# A nanobody interface on a Pseudomonas CopG family regulator

## The covered surface

The binder covers a mostly helical surface of a CopG family transcriptional regulator from Pseudomonas, where small and nonpolar residues lie among charged side chains. It is a 119-residue nanobody with three binding loops, CDR1 to CDR3. All structures and binding effects described here are computed, not measured.

Target sequence: MAGNSQLEVTLQRAQERVGRVVGALTERDADHFESEAMGYLSALRDEQLLPDGHIDRLMIDLQRARQAWRKRA

Starting nanobody: QVQLVESGGGLVQAGGSLRLSCAASGSTSIYSVMGWYRQAPGKQRELVATITSFGYTNYADSVKGRFTISRDNAKNTVYLQMNSLKPEDTAVYYCRHDLIPRDGVYSYWGQGTQVTVSS

Here is the predicted structure of the unmutated complex.
């Protein structure tokens, strides 16, 4: 069954984009990675490639990752 | 709580290699950053390299192409492969681990391991 594996891969790719924000070296990179992650999550929601519950959690994680970046910077 | 145990430091001749390890125990989070910083006598601590829990890396310009950071999430361990070592790499190297759980940002430091590069 490839369905659960594909969902897990998609979730991991989304998490990678969110996690990249906290690791950014500069504010310019943090801004760029945040915008890319937002666009990626919006596309996943529009195409229904992840359940809405997962998208809602990832949006919260993205906001959290940006706040964490500021505390680390 | 997180405890960090560094290993792999020592004395090496210029041009040689060392591999540092830092094992983290205790709490984890999906989003985290592990990395290495170094401090030479009379200097400020500086970033060497970082890696996120999903593999995004950064390096200081002075070590690019010579040092490689990697991470084993199953062992919660970060590694720094240091090749083509120079005397100016001599420093105490500190492991750092940042956890980003939903309730905050928590940073932990190792006690440091000495790296000495002789000419």
């Amino acid at each position: 069954m490839a369905g659960n594996s594909q969902l897990e891969v998609t979730l991991q790719r989304a998490q990678e984009r969110v996690g990249r924000v906290v690791g950014a070296l500069t504010e310019r990179d943090a801004d760029h990675f945040e915008s890319e992650a937002m666009g990626y999550l919006s596309a996943l929601r529009d195409e229904q490639l992840l359940p809405d519950g997962h998208i809602d959690r990832l949006m919260i994680d993205l906001q959290r990752a940006r706040q964490a970046w500021r505390k680390r910077a | 709580q997180v405890q960090l145990v560094e290993s792999g430091g020592g004395l090496v001749q210029a041009g040689g290699s060392l591999r540092l390890s830092c094992a983290a125990s205790g709490s984890t989070s999906i989003y985290s950053v592990m990395g290495w910083y170094r401090q030479a006598p009379g200097k400020q601590r500086e970033l060497v390299a970082t890696i996120t829990s999903f593999g995004y890396t950064n390096y200081a310009d002075s070590v690019k192409g010579r040092f490689t950071i990697s991470r084993d999430n199953a062992k919660n361990t970060v590694y720094l492969q240091m090749n083509s070592l120079k005397p100016e790499d001599t420093a105490v190297y500190y492991c750092r681990h940042d956890l980003i759980p939903r309730d905050g940002v928590y940073s932990y430091w190792g006690q440091g391991t000495q790296v000495t590069v002789s000419s």

Numbering is sequential along each chain, without an antibody scheme. CDR1 and CDR2 face the target stretch from Gln15 to Phe33, while CDR3 reaches Val22 and the helix running from Arg57 to Arg72. Mutations are always in the binder, and each variant is built on and compared with the baseline, the best design so far.

## CDR3 and the neighboring loops

In D98P+V105I, Asp98 starts in a salt bridge with target Arg72, and Val105 against target Ala68 and Lys71. The variant is far less likely to bind, by the model. No reliable pose emerges; proline may distort CDR3, although its effect cannot be separated from that of isoleucine.

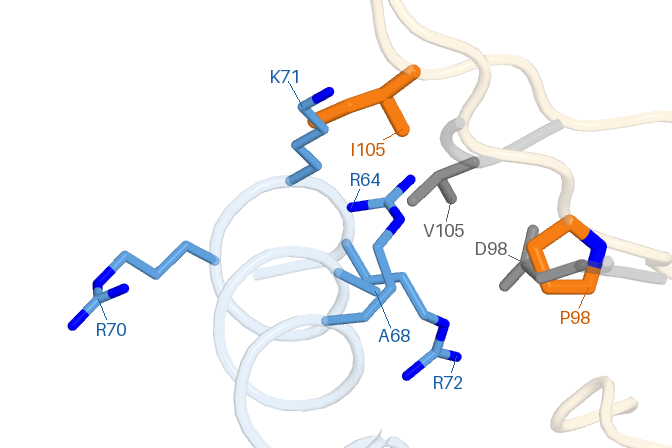
D98P+V105I laid onto the baseline pose near target Ala68, Lys71 and Arg72, with old side chains gray, new ones orange and target residues blue. In every panel, a dashed line is a polar contact in that particular model; the discussion ignores those that don't recur across predictions.

D98E+I100L lengthens the same acid and reshapes Ile100, which rests on target Val22 and Ala68. It ranks lower. Glu98 keeps the salt bridge, Leu100 adds target Arg64 and Ala65, and binder Thr50 gains a hydrogen bond to the target Gly23 backbone, while binder Tyr31 loses target Gly19. These mixed changes do not explain the decline.

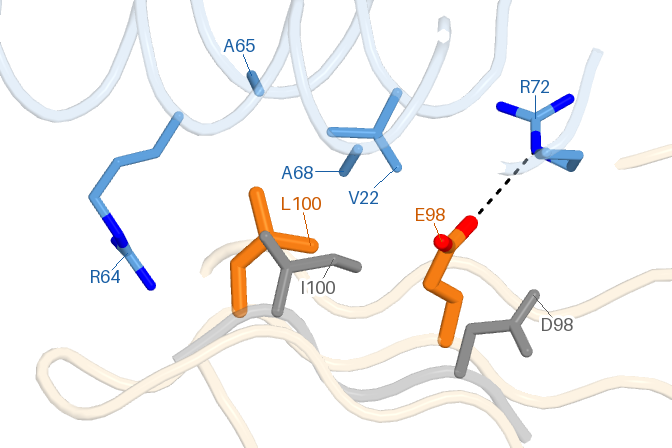
D98E+I100L beside target Val22, Arg64, Ala65, Ala68 and Arg72.

P101A+G104P alters two CDR3 residues without steady target contacts. The calculation strongly disfavors it and cannot place the binder with confidence. Proline and glycine have unusual backbone preferences, so the loop's shape may depend on one or both.

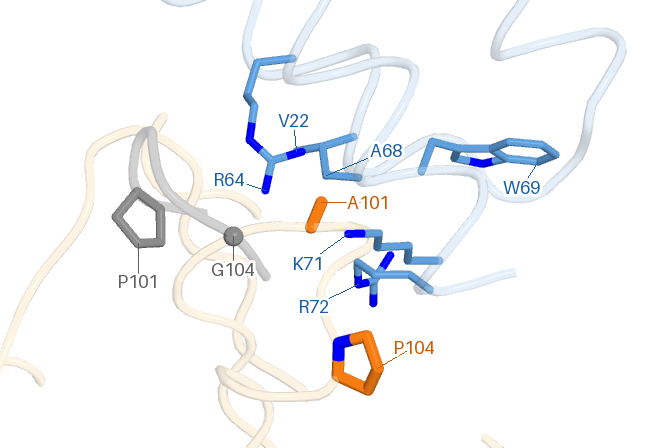
P101A+G104P laid onto the baseline pose near target Val22, Arg64 and Ala68.

F54Y+G104N adds a hydroxyl to Phe54, which lies against target Gln15 and Glu16, and gives the noncontacting Gly104 a side chain. It comes out far behind in the prediction. The pose is uncertain, and either a crowded ring or a less pliable CDR3 could be responsible.

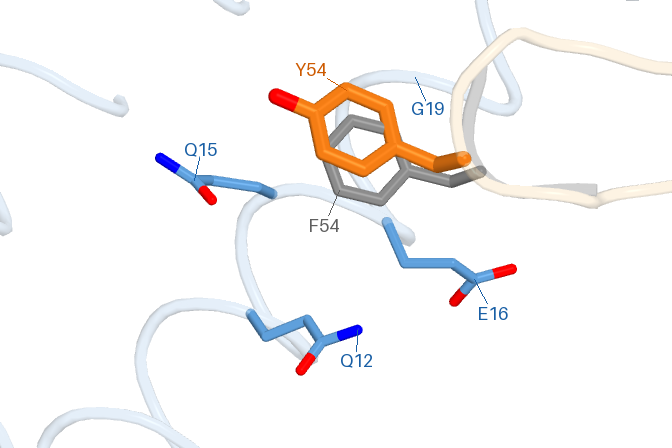
F54Y beside target Gln12, Gln15, Glu16 and Gly19.

M34F+I100L pairs a change at Met34, which has no steady target contact, with leucine in place of the isoleucine on target Val22 and Ala68. The variant is far superior by the score and becomes the baseline. Leu100 keeps both partners, adds target Arg64 and Ala65, and forms a backbone hydrogen bond to Arg64. Binder Thr50 again bonds to target Gly23.

Leucine's branching may fit this nonpolar patch better, and Phe34, which stays off the target, may support the loops from within. Leucine also appeared in a lower-ranked variant, so it cannot take the credit alone.

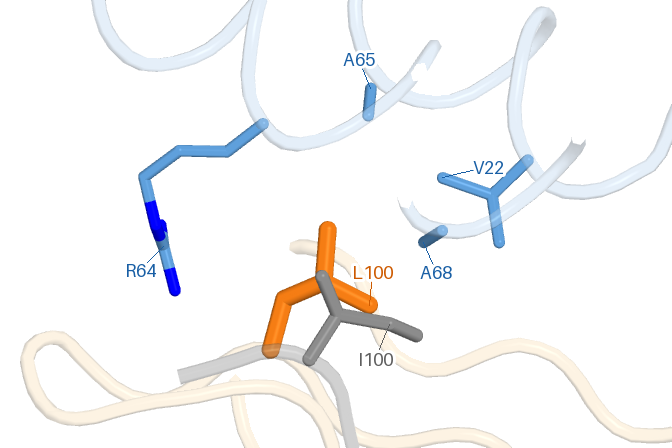
I100L against target Val22, Arg64, Ala65 and Ala68.

## CDR1 and CDR2 along the Gln15 to Phe33 stretch

T50I+R102K replaces Thr50, which hydrogen-bonds to the target Gly23 backbone and touches Leu25, and Arg102, which sits near the like-charged target Arg57. It ranks much lower. Ile50 touches only Gly23, binder Asn58 also loses its hydrogen bond to that residue, and Lys102 merely grazes target Arg64. Isoleucine has no hydroxyl, and losing both bonds to the exposed backbone plausibly contributes.

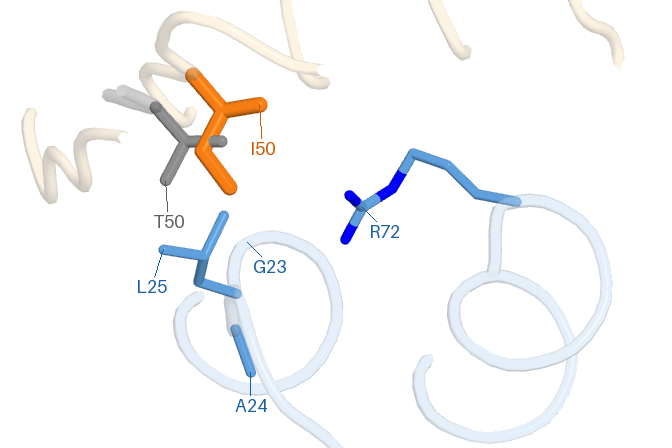
T50I beside target Gly23, Ala24 and Leu25.

Y31R+Y59W changes two tyrosines. Tyr31 covers target Gln15, Val18 and Gly19 and hydrogen-bonds to Asp61, whereas Tyr59 only brushes target Leu25. By the model, binding is much less likely, and no dependable pose is found. Arginine could pair with Asp61 but probably substitutes poorly for a ring lying across the helix; the bulky tryptophan may also matter.

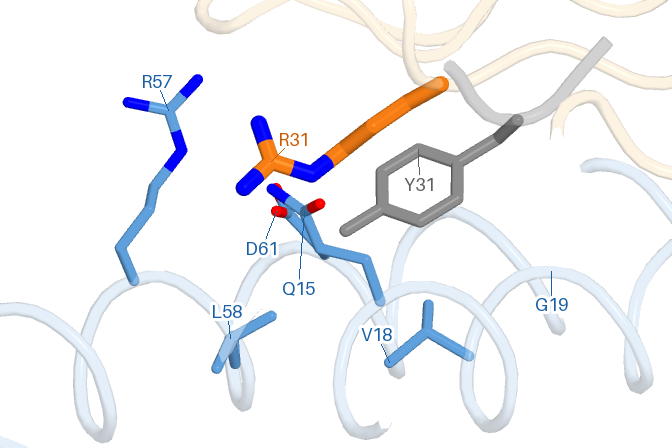
Y31R near target Gln15, Val18, Gly19 and Asp61.

Y56L+G104T removes a ring that rests against target Arg20 and Phe33, along with the glycine whose backbone now bonds to target Arg64. The variant is markedly inferior by the score. Its placement is unresolved, but leucine may lack the flat face suited to arginine and phenylalanine, and threonine may strain CDR3.

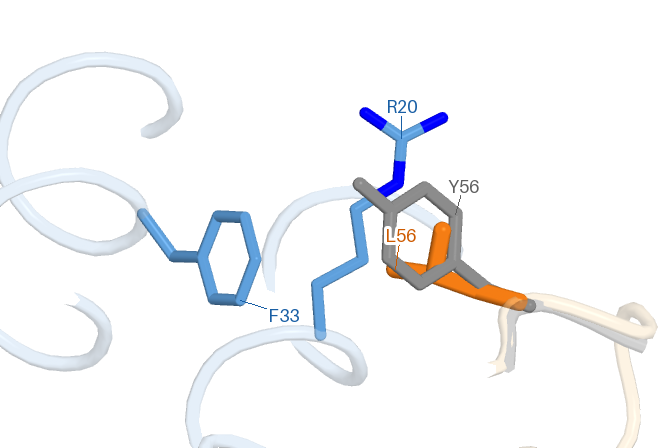
Y56L laid onto the baseline pose beside target Arg20 and Phe33.

Y31P+V33P puts prolines in place of the tyrosine bonded to target Asp61 and the valine touching target Val22 and Gly23. The prediction leaves it far behind, without a credible pose. The mutations remove the ring and probably bend CDR1 as well.

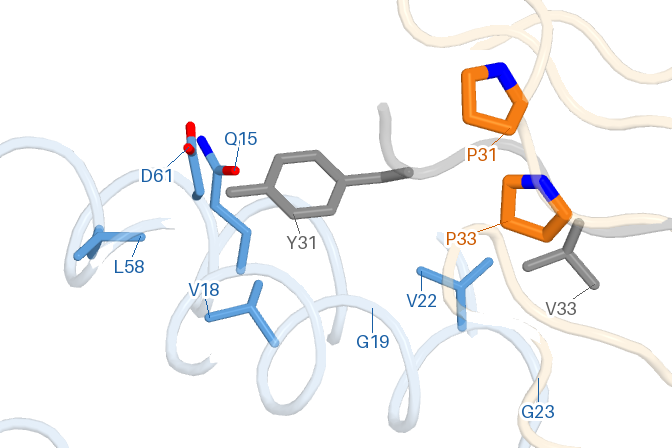
Y31P+V33P laid onto the baseline pose near target Gln15, Gly19, Val22, Gly23 and Asp61.

## Around target Val22 and Arg72

S29A+R96W changes Ser29, which has no steady target contact, and Arg96, which lies against target Arg72. It is favored by the calculation and is carried forward. Trp96 keeps the Arg72 contact, while Ala29 remains off the target. Binder Asp98 loses its salt bridge, evidently a tolerable loss here. An aromatic face probably suits Arg72 better than a second positive charge, though the two mutations are not tested separately.

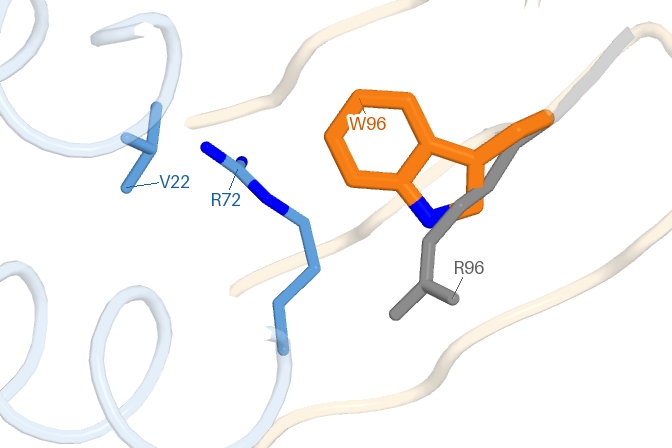
R96W beside target Val22 and Arg72.

N58M+L100E replaces Asn58, which bonds to the target Gly23 backbone and touches Leu25, and Leu100, which sits on target Val22, Ala65 and Ala68. It ranks far lower, with no trustworthy pose. Methionine cannot reproduce the amide's hydrogen bond, and glutamate would bring a charge into a nonpolar patch; either could be costly.

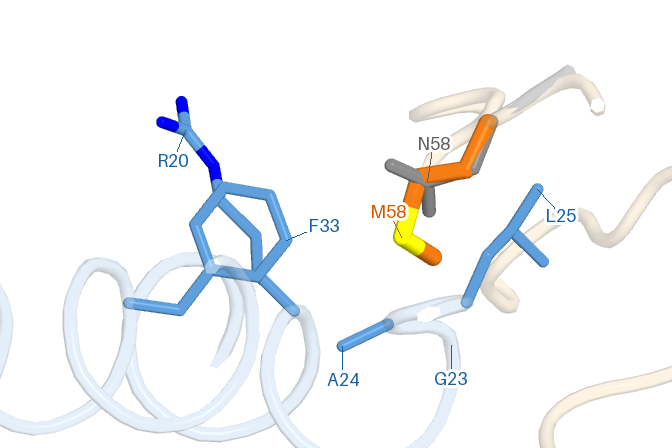
N58M laid onto the baseline pose near target Gly23, Ala24 and Leu25.

L100V+R102N shortens that leucine and neutralizes the arginine near target Arg57. The calculation disfavors it heavily. Asn102 hydrogen-bonds to Arg57 and, through its backbone, to target Arg64, but Val100 touches only Val22 and Arg64, losing both alanines. The new polar contacts apparently fail to offset the reduced packing.

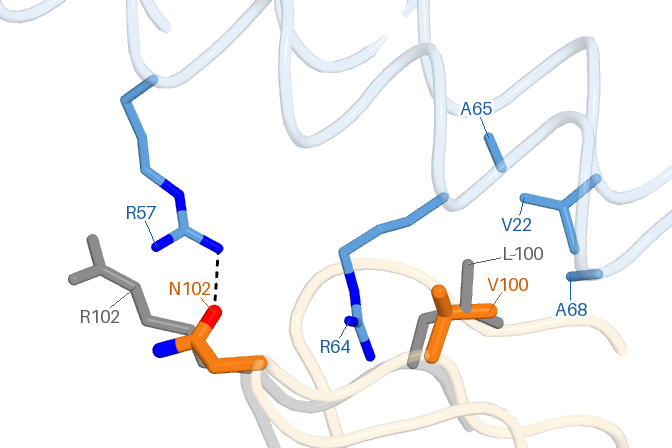
L100V+R102N among target Val22, Arg57, Arg64, Ala65 and Ala68.

Y31G+L100P removes both the ring spanning target Gln15 to Asp61 and the leucine on the Val22 patch. This variant is far less likely to bind, by the model. No firm pose is obtained, consistent with stripping two broad contacts while changing both loop backbones.

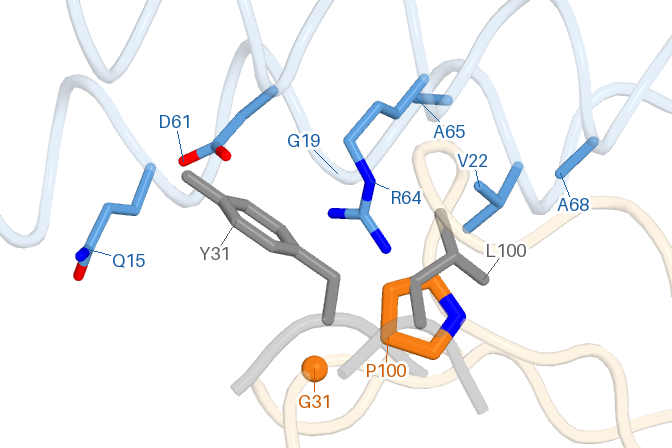
Y31G+L100P laid onto the baseline pose near target Gln15, Val22, Asp61 and Ala68.

## Contacts of CDR2 and CDR3

Y56V+G104Y exchanges the tyrosine on target Arg20 and Phe33 and the glycine bonded to target Arg64. It is much inferior by the score. Val56 touches Glu16 and Arg20 but misses Phe33, and Tyr104 only skims Arg64, whose backbone-mediated bond with the binder now involves Arg102. Lost aromatic packing and a rearranged CDR3 are both plausible causes.

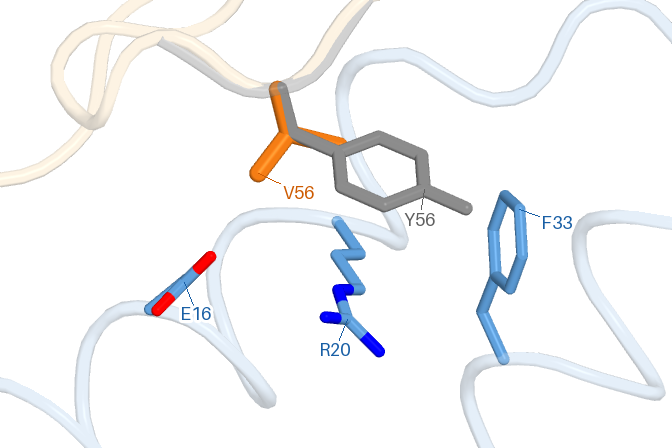
Y56V near target Glu16, Arg20 and Phe33.

T50E+D103E replaces the threonine bonded to target Gly23 and lengthens Asp103, which has no steady target contact. It falls far behind in the prediction, and the pose is unreliable. Glutamate at position 50 is probably too long and, when charged, cannot donate a hydrogen bond as threonine does.

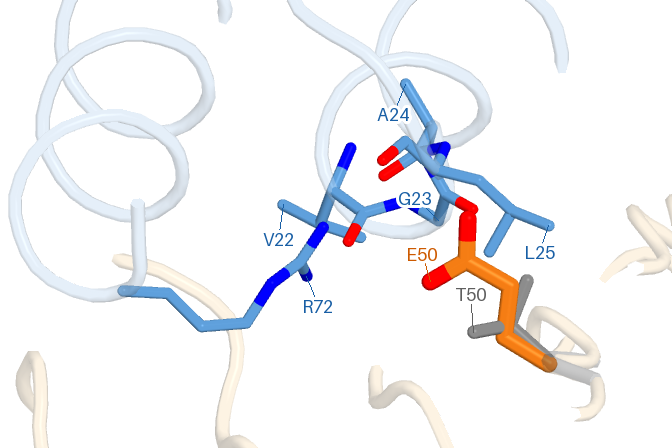
T50E laid onto the baseline pose near target Gly23, Ala24 and Leu25.

Y59N+D98E changes Tyr59, at the fringe of target Leu25, and Asp98, which now lacks a steady target contact. It ranks higher and becomes the baseline. Asn59 still only brushes Leu25, and Glu98 lightly touches target Ala68 and Arg72. Such faint contacts do not explain the gain, and the earlier result with D98E suggests that context matters.

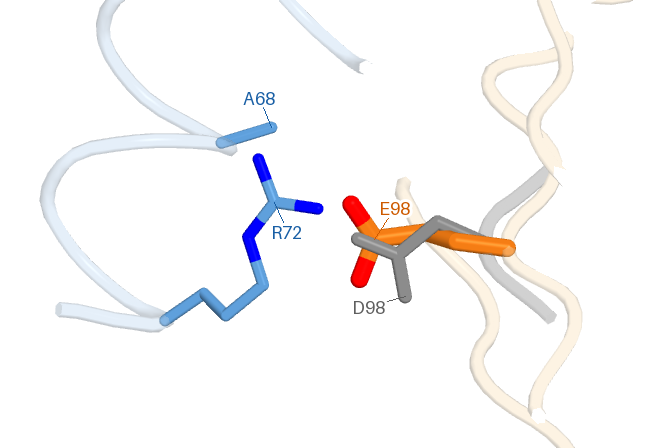
D98E near target Ala68 and Arg72.

## The resulting interface

The best design carries S29A+M34F+Y59N+R96W+D98E+I100L. It ranks far above the starting nanobody, and its interface is predicted with confidence.

Final nanobody: QVQLVESGGGLVQAGGSLRLSCAASGSTAIYSVFGWYRQAPGKQRELVATITSFGYTNNADSVKGRFTISRDNAKNTVYLQMNSLKPEDTAVYYCWHELLPRDGVYSYWGQGTQVTVSS

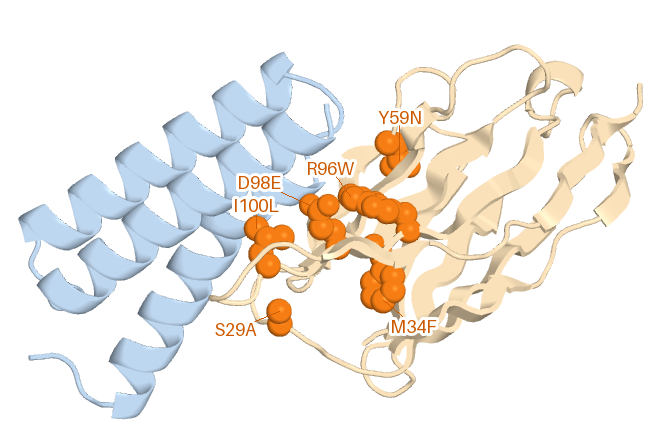
The final complex, with the target pale blue, the binder pale orange and side chains that differ from the start as orange spheres.

The predictions favor a binder with leucine at position 100, covering target Val22, Ala65 and Ala68, and aromatic rings around it: Tyr31 across Gln15, Val18 and Gly19 with a hydrogen bond to Asp61, Phe54 on Gln15 and Glu16, Tyr56 against Arg20 and Phe33, and Trp96 against Arg72. Compact polar side chains at binder positions 50 and 58 serve the target Gly23 backbone, while the backbones of binder Pro101 and Gly104 engage target Arg64. A salt bridge to Arg72 appears dispensable.

The calculations disfavor variants that introduce prolines into CDR1 or CDR3, replace Gly104, remove the ring at 31 or 56, lose the hydrogen-bond donor at 50 or 58, or put a short or charged side chain at 100. Because every variant changes two residues, these preferences remain inferences from pairs.